# Side-chain substitutions in a minibinder against a C-type lectin domain-containing protein

The site on this target, a C-type lectin domain-containing protein from Durocryptodira, posed a mixed chemical problem. Aromatic and aliphatic side chains lay close to charged ones, so a binder had to cover nonpolar surface while accommodating groups that prefer water. The starting design was a 64-residue minibinder that faced the site with two helices. All structures and binding outcomes here were predicted by computer, not measured.

Target sequence: MPRVRPVSHAGCTWTGLAPEQLPSETIRGSEKMGPVAYFSLCLLGCLIFNPSLEGVQGVACPRSWLPFHDSCYRYVPQEKTWMEAEADCQNHWHGAHLISIHSAEENNILADYMKWNLTKNSPVWIGLSDPMEDQSWRWTDESPVSFRAWEKGQPNNQNSNEHCVVLERPGFQKWHDYPCDRRFSFICKRKP

Starting binder sequence: SFRTDLLLAFLTFKTAYLEMIKEMEKQGTGEASKKLIAEIKAAFDELQARFVPLLDEIQKIMNQ

Here is the predicted structure of the unmutated complex.
Amino acid sequence: MPRVRPVSHAGCTWTGLAPEQLPSETIRGSEKMGPVAYFSLCLLGCLIFNPSLEGVQGVACPRSWLPFHDSCYRYVPQEKTWMEAEADCQNHWHGAHLISIHSAEENNILADYMKWNLTKNSPVWIGLSDPMEDQSWRWTDESPVSFRAWEKGQPNNQNSNEHCVVLERPGFQKWHDYPCDRRFSFICKRKP
Amino acid sequence: SFRTDLLLAFLTFKTAYLEMIKEMEKQGTGEASKKLIAEIKAAFDELQARFVPLLDEIQKIMNQ
């Protein structure tokens, strides 16, 4: 299957081999990455994973916890009700709760974490709930609610029985309210 | 598990990558800087696209 190389120069009246009309400069068959871009990413990787070159990342998370900024996250695959999930987070680690989410960047990295961690296509509990059942949403860790990622039309409080919140499949970027007695896997969050 | 370790390492790298891009966008306002930033973003997107299927293959092997 021939690859098209649309590199042409109108000024090429000489010929023989017309290098600029052919992939003549060291054709690696890839326009996927420029050498400088690839090198920049390699250097970043070396800096991150070479403790002798960095002072401290500032965040020390337990083994198998995902570090992001000033927090640590752990996916728990066992499916529990929202209340059981929150209790499980607290029982495993002092100061841990179901996740709170405060920026698009945090929401997106957690979405990636879920997309690449899950073998099932089901929602994932987060620490947002409506304990007064009046759409006054609160994080279990008592942090302020400012960032939102509700899907269009959400929360919908279907059957007046949806007071807990998930990251909804398939992208795990959008929030939906669900009955708190449903059983889903979850993510715990703590400070280091 | 090895798969989990690779996933966490990659997400740690992605976090640092996103911070690097933010800082470059804050400092680099010229056309050459914007082009370099776009090239780095494209390179990262390709890297991520190749990494995700690798995790799936590793999981299949480890489940054997």

In the starting model, binder Leu7, Leu8, Phe10 and Leu11 of helix 1 lay over a patch around target Leu66, Tyr113 and Trp116. Binder Asp5, Lys14 and Lys22 formed salt bridges with target Arg63, Asp112 and Glu105, respectively. Each trial was compared with its parent, the best design up to that point.

## 1. Gln48→Glu

The Gln48→Glu variant was predicted to bind more weakly than the parent and was dropped. Gln48, on binder helix 2, had rested against target Trp116, whereas the variant could not be placed reliably. Glutamate has nearly the same shape, so the likely cost was a negative charge beside the aromatic ring.

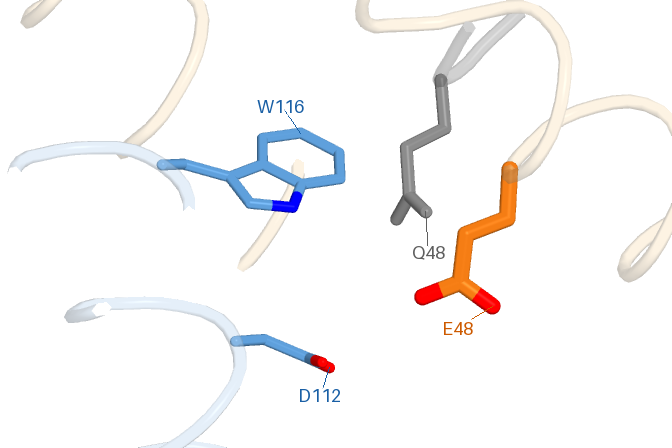
Gln48→Glu with target Asp112 and Trp116, showing the old side chain in gray, the new one in orange and target residues in blue. Each close-up shows one of several predicted models, with close polar atoms joined by dashes; the description keeps to bonds found in a majority of the models.

## 2. Leu11→Ser

With Leu11→Ser, the modelled complex appeared far less stable than that of the parent, which was retained. Leu11 of helix 1 had packed against target Leu66, Tyr113 and Trp116, and no dependable binding arrangement emerged without it. A short, polar serine presumably could not cover this hydrophobic patch.

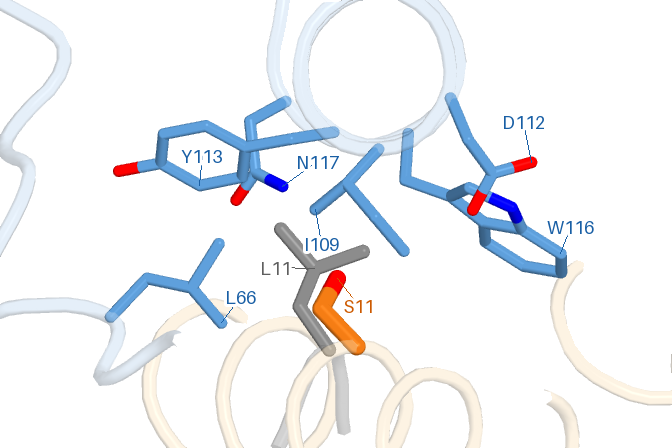
Leu11→Ser among target residues including Leu66, Tyr113 and Trp116.

## 3. Phe10→Thr/Glu19→Asp

Phe10→Thr/Glu19→Asp was expected to weaken the complex and was not kept. On helix 1, Thr10 still met target Trp116, and Asp19 preserved the hydrogen bond to target His69. Binder Leu8 also gained contact with target Trp65. Threonine offers a tryptophan less surface than a phenyl ring does, but this trial alone could not separate the two substitutions.

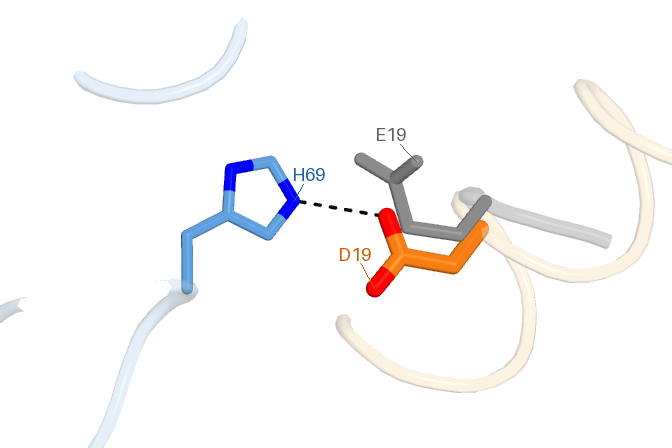
The Glu19→Asp substitution beside target His69.

## 4. Phe44→Thr

Relative to the parent, Phe44→Thr was predicted to bind far worse, and it was discarded. Phe44 of binder helix 2 had no persistent target contact in the parent, yet the variant lacked a well-defined pose. Direct contacts did not explain this, although the ring may have supported packing between the binder's helices.

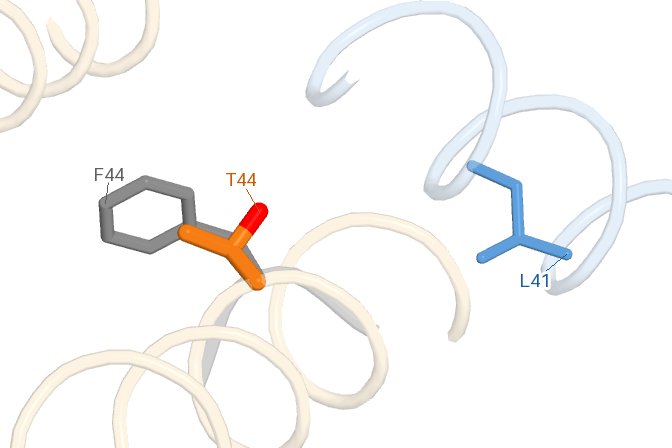
Phe44→Thr shown with target Leu41.

## 5. Ala16→Tyr

For Ala16→Tyr, computed binding was weaker than that of the parent, so alanine stayed. Ala16 of helix 1 had made no regular contact, while tyrosine reached target Leu47. Binder Thr15 gained packing on target Ile109 and a hydrogen bond to the backbone of target Pro67.

However, binder Arg3 lost its hydrogen bond to the target Trp116 backbone, Asp5 its salt bridge to target Arg63, and Leu7 its contact with target Asn117. Accommodating the large ring may have loosened the start of the helix.

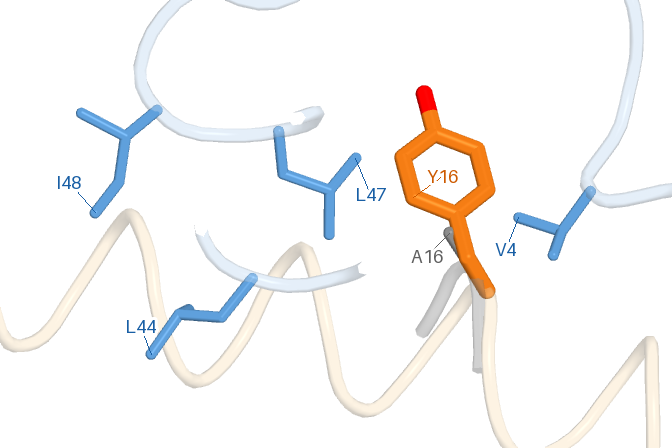
Ala16→Tyr with target Val4, Leu44, Leu47 and Ile48.

## 6. Lys22→Met/Leu55→Ala

Carrying Lys22→Met/Leu55→Ala, the complex appeared less stable in the model, and the parent stood. Lys22 of helix 1 had paired with target Glu105, whereas neutral methionine only grazed target His69. Position 55 of helix 2 had no lasting contact in either form.

Binder Thr15 and Glu19 gained contacts, but the binder lost Asp5's salt bridge, Leu7's packing on target Asn117 and Leu8's on target Tyr113. Removing the charge was a plausible cause, though it was not isolated.

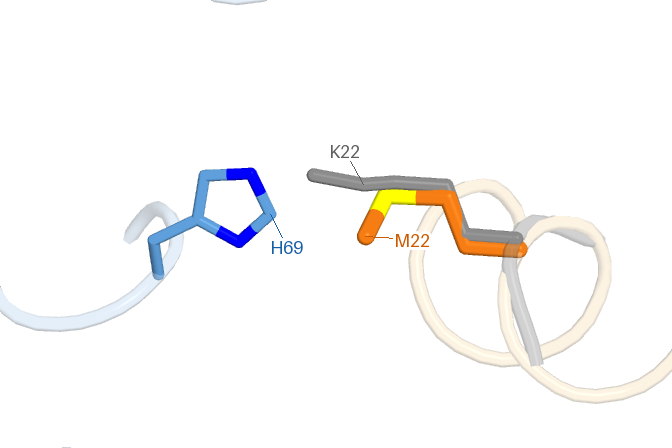
Lys22→Met near target His69, with the old binder superimposed on the new pose.

## 7. Ala9→Lys/Ser33→Asp

Ala9→Lys/Ser33→Asp was expected to weaken the complex, and neither substitution was carried forward. Lys9 of helix 1 reached target Leu47 and formed a salt bridge with target Glu54, while position 33 of helix 2 remained unengaged. Binder Leu7 lost target Asn117, and binder Glu19 lost its hydrogen bond to target His69. These losses may have outweighed the new ion pair.

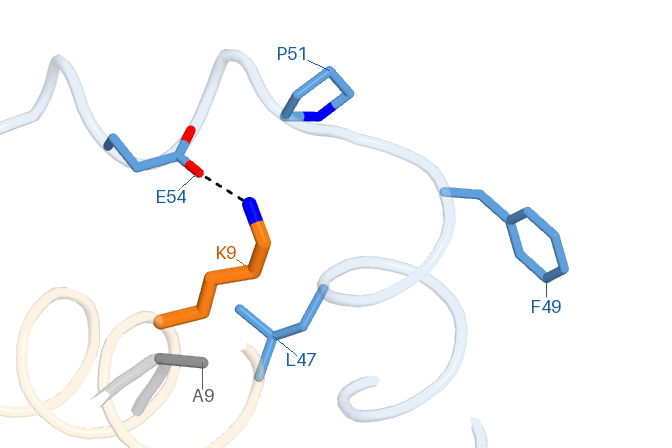
Ala9→Lys with target Leu47, Phe49, Pro51 and Glu54.

## 8. Glu19→Asp

Compared with the parent, Glu19→Asp alone was predicted to bind better, and it became the new parent. Aspartate kept the hydrogen bond from helix 1 to target His69 and also packed against that residue. Being one methylene shorter, it may have held the interaction with less loss of flexibility. The result also implicated Phe10→Thr as the unfavorable substitution in trial 3.

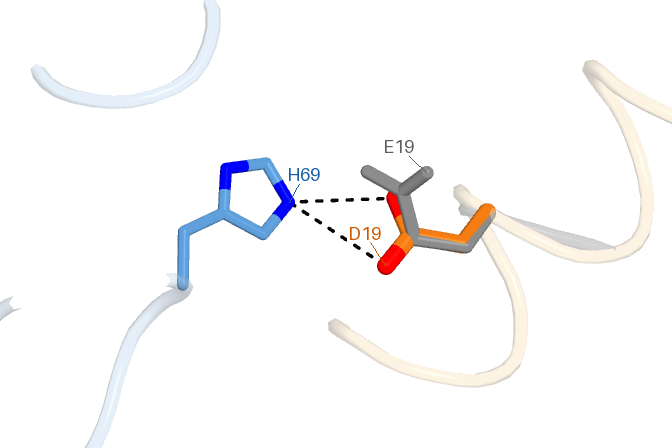
Glu19→Asp shown with target His69.

## 9. Leu8→Trp

The Leu8→Trp variant had far weaker predicted binding than the parent and was rejected. Leu8 of helix 1 had contacted target Ser64, Leu66 and Tyr113. Tryptophan kept the latter two, reached target Pro67 and Ile109, and hydrogen-bonded to the Pro67 backbone, but the binder moved on the target.

Binder Arg3 and Thr4 gained contacts, while binder Leu11, Thr12 and Phe13 lost target Leu66, Pro67 and Leu41, respectively. The indole seemed too bulky to fit without displacing the helix.

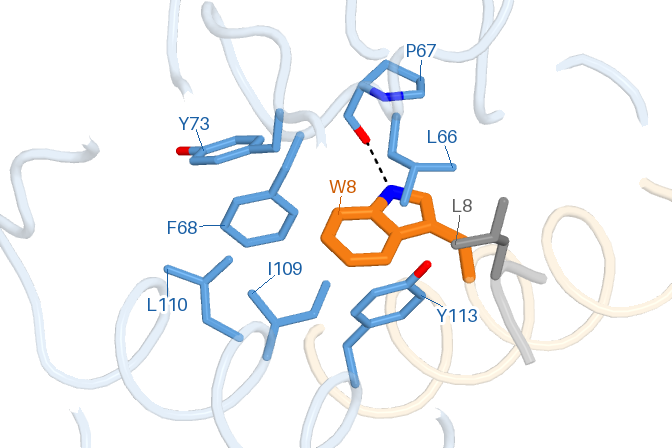
Leu8→Trp among target residues including Leu66, Pro67, Ile109 and Tyr113.

## 10. Lys14→Tyr/Thr15→Ser

With Lys14→Tyr/Thr15→Ser, the computed complex appeared far less stable, and the pair was set aside. On helix 1, Lys14 had lain against target Ile109 and paired with target Asp112, while Thr15 had touched target Phe68. The variant's placement was uncertain. Loss of the lysine charge, the threonine methyl or both could have been responsible.

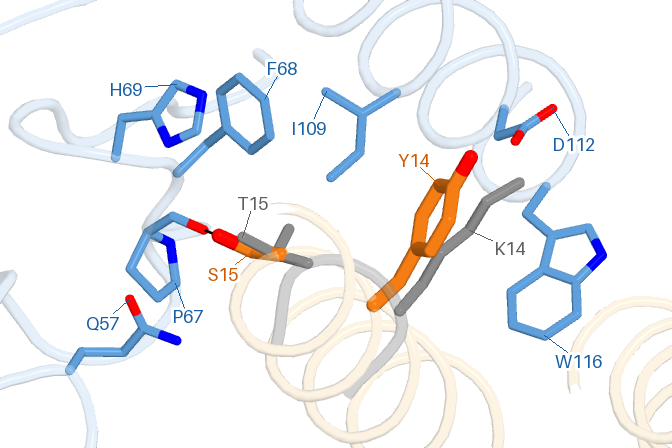
Lys14→Tyr/Thr15→Ser with target residues including Phe68, Ile109 and Asp112.

## 11. Leu7→Val

Leu7→Val was expected to weaken the complex greatly, so leucine was retained. In the parent, this helix 1 residue lay against target Tyr113, Trp116 and Asn117, but no reliable pose was found with valine. Hydrophobicity alone seemed insufficient, perhaps because valine has a shorter reach and its β-branch suits a helix less well.

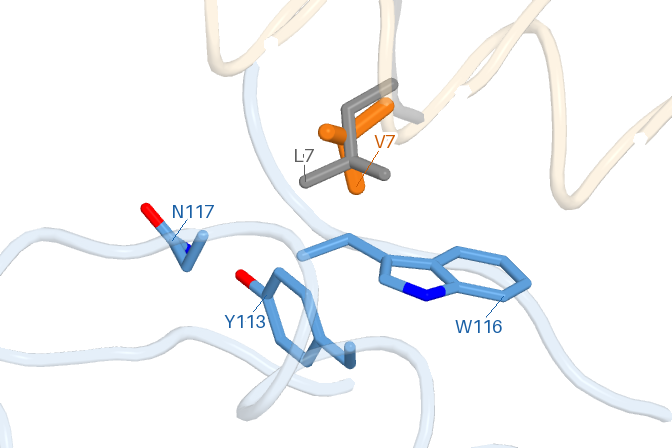
Leu7→Val with target Tyr113, Trp116 and Asn117, the variant overlaid on the earlier design's pose.

## 12. Thr12→Val/Gln27→Asn

Relative to the parent, Thr12→Val/Gln27→Asn was predicted to bind far worse and was not adopted. Both positions lay in helix 1. Valine met target Pro67 as threonine had, and neither residue at position 27 engaged the target consistently. Binder Phe13 lost contact with target Leu41, but this hardly explained so large a drop or showed which substitution caused it.

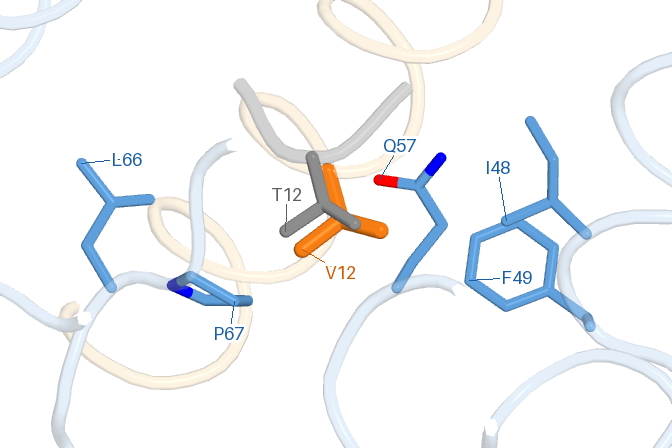
Thr12→Val with target residues including Ile48, Phe49 and Pro67.

## 13. Thr15→Asn

For Thr15→Asn, modelled binding was far weaker than that of the parent, which remained in place. Asparagine kept this helix 1 position's contact with target Phe68 and added target Ile109, so no lost contact accounted for the result. One possibility was the cost of burying a polar amide between nonpolar side chains.

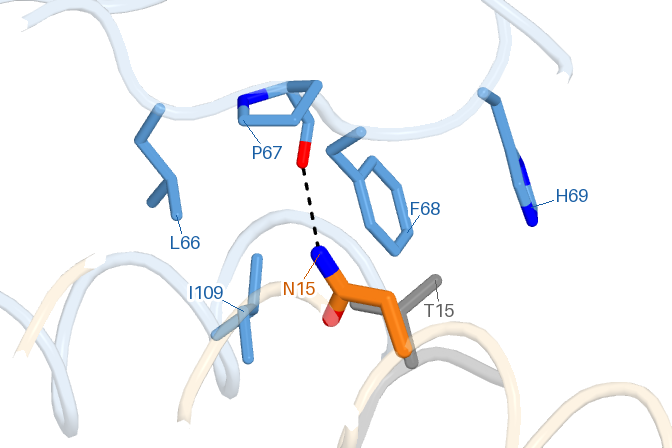
Thr15→Asn with target residues including Phe68 and Ile109.

## 14. Lys14→Leu

Carrying Lys14→Leu, the predicted complex appeared far less stable, and lysine was kept. The variant had no clearly defined position on the target. Leucine could in principle replace lysine's packing on target Ile109, but not its salt bridge with target Asp112. This suggested that the charge mattered, consistent with trial 10.

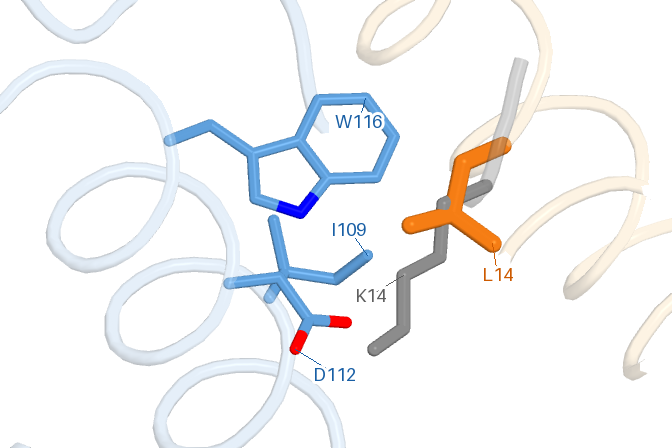
Lys14→Leu with target Ile109, Asp112 and Trp116.

## 15. Thr4→Glu

Thr4→Glu was expected to strengthen the complex and joined Asp19 in the parent. Thr4 had made no sustained contact, and glutamate only brushed target Ser64 and Tyr113. Such light contacts explained little. Glutamate near the amino terminus of a helix generally stabilizes it, so the benefit may have arisen within binder helix 1.

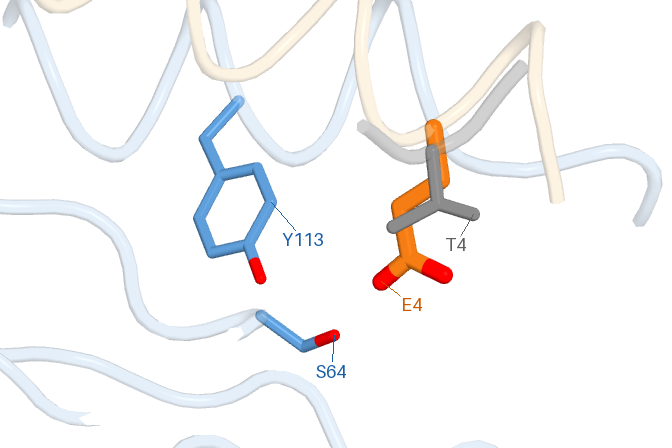
Thr4→Glu with target Ser64 and Tyr113.

## 16. Ser1→Asn/Ala9→Ser

Against the parent, Ser1→Asn/Ala9→Ser was predicted to bind better, and both substitutions were carried forward. Position 1, in the terminal loop, had no regular target contact before or after. Ser9 of helix 1 packed against target Phe49, which alanine had only skimmed, and binder Arg3 gained contact with target Leu118. Serine may have filled a small gap, but neither substitution was tested alone.

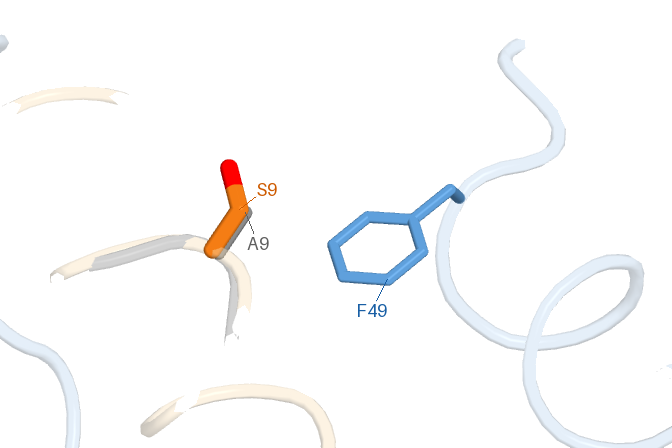
Ala9→Ser beside target Phe49.

## 17. Leu11→Gln/Lys14→Val

The Leu11→Gln/Lys14→Val variant had far weaker computed binding than the parent and was discarded. It replaced the helix 1 leucine that covered target Leu66, Tyr113 and Trp116, along with the lysine that met target Ile109 and Asp112. No trustworthy pose resulted. Trials 2 and 14 suggested that either loss could have contributed.

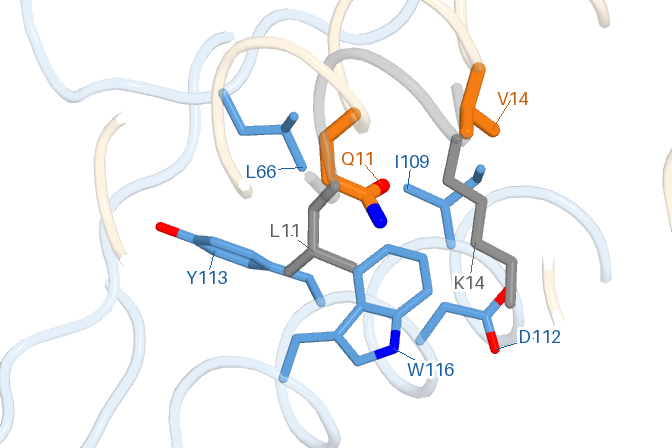
Leu11→Gln/Lys14→Val with target Leu66, Ile109, Asp112, Tyr113 and Trp116.

## Final design and predicted preferences of the target

The best design, from trial 16, carried Ser1→Asn/Thr4→Glu/Ala9→Ser/Glu19→Asp. It was predicted to bind far better than the starting design, and its interface was modelled with confidence.

Final binder sequence: NFREDLLLSFLTFKTAYLDMIKEMEKQGTGEASKKLIAEIKAAFDELQARFVPLLDEIQKIMNQ

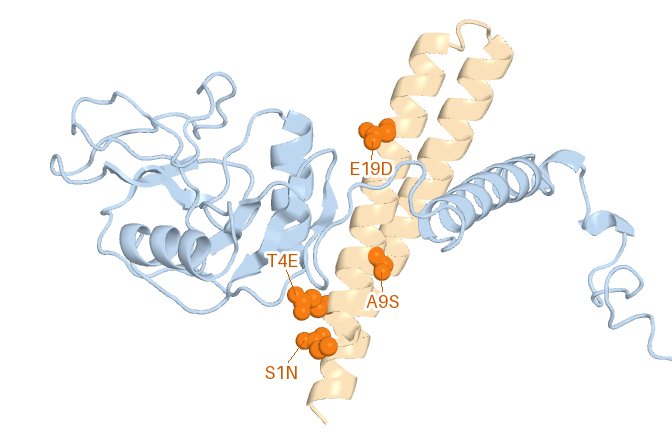
The whole final complex, with the target in pale blue, the binder in pale orange and side chains that differ from the start as orange spheres.

The predictions favored an interface carried by helix 1, with leucines at binder positions 7, 8 and 11 on the patch around target Leu66, Tyr113 and Trp116. They also favored a positively charged Lys14 opposite target Asp112, threonine at 15 against target Phe68 and the short acid Asp19 at target His69. Beside target Trp116, neutral Gln48 and probably aromatic Phe10 were preferred.

In the final model, binder Phe13, Ala16, Tyr17, Met20, Ile40, Ala43 and Phe44 covered a second, largely nonpolar surface from target Ala37 to Phe49. There, a small residue at binder position 16 and a large hydrophobic one at 44 fared better than the alternatives tried. Binder Asp5 and Lys22 kept their salt bridges.

The predictions argued against shortening Leu7, making Leu11 polar, neutralizing Lys14 or adding bulky rings at positions 8 and 16. New contacts often came at the expense of existing ones, and the predicted gains came from modest substitutions that left the central side chains intact.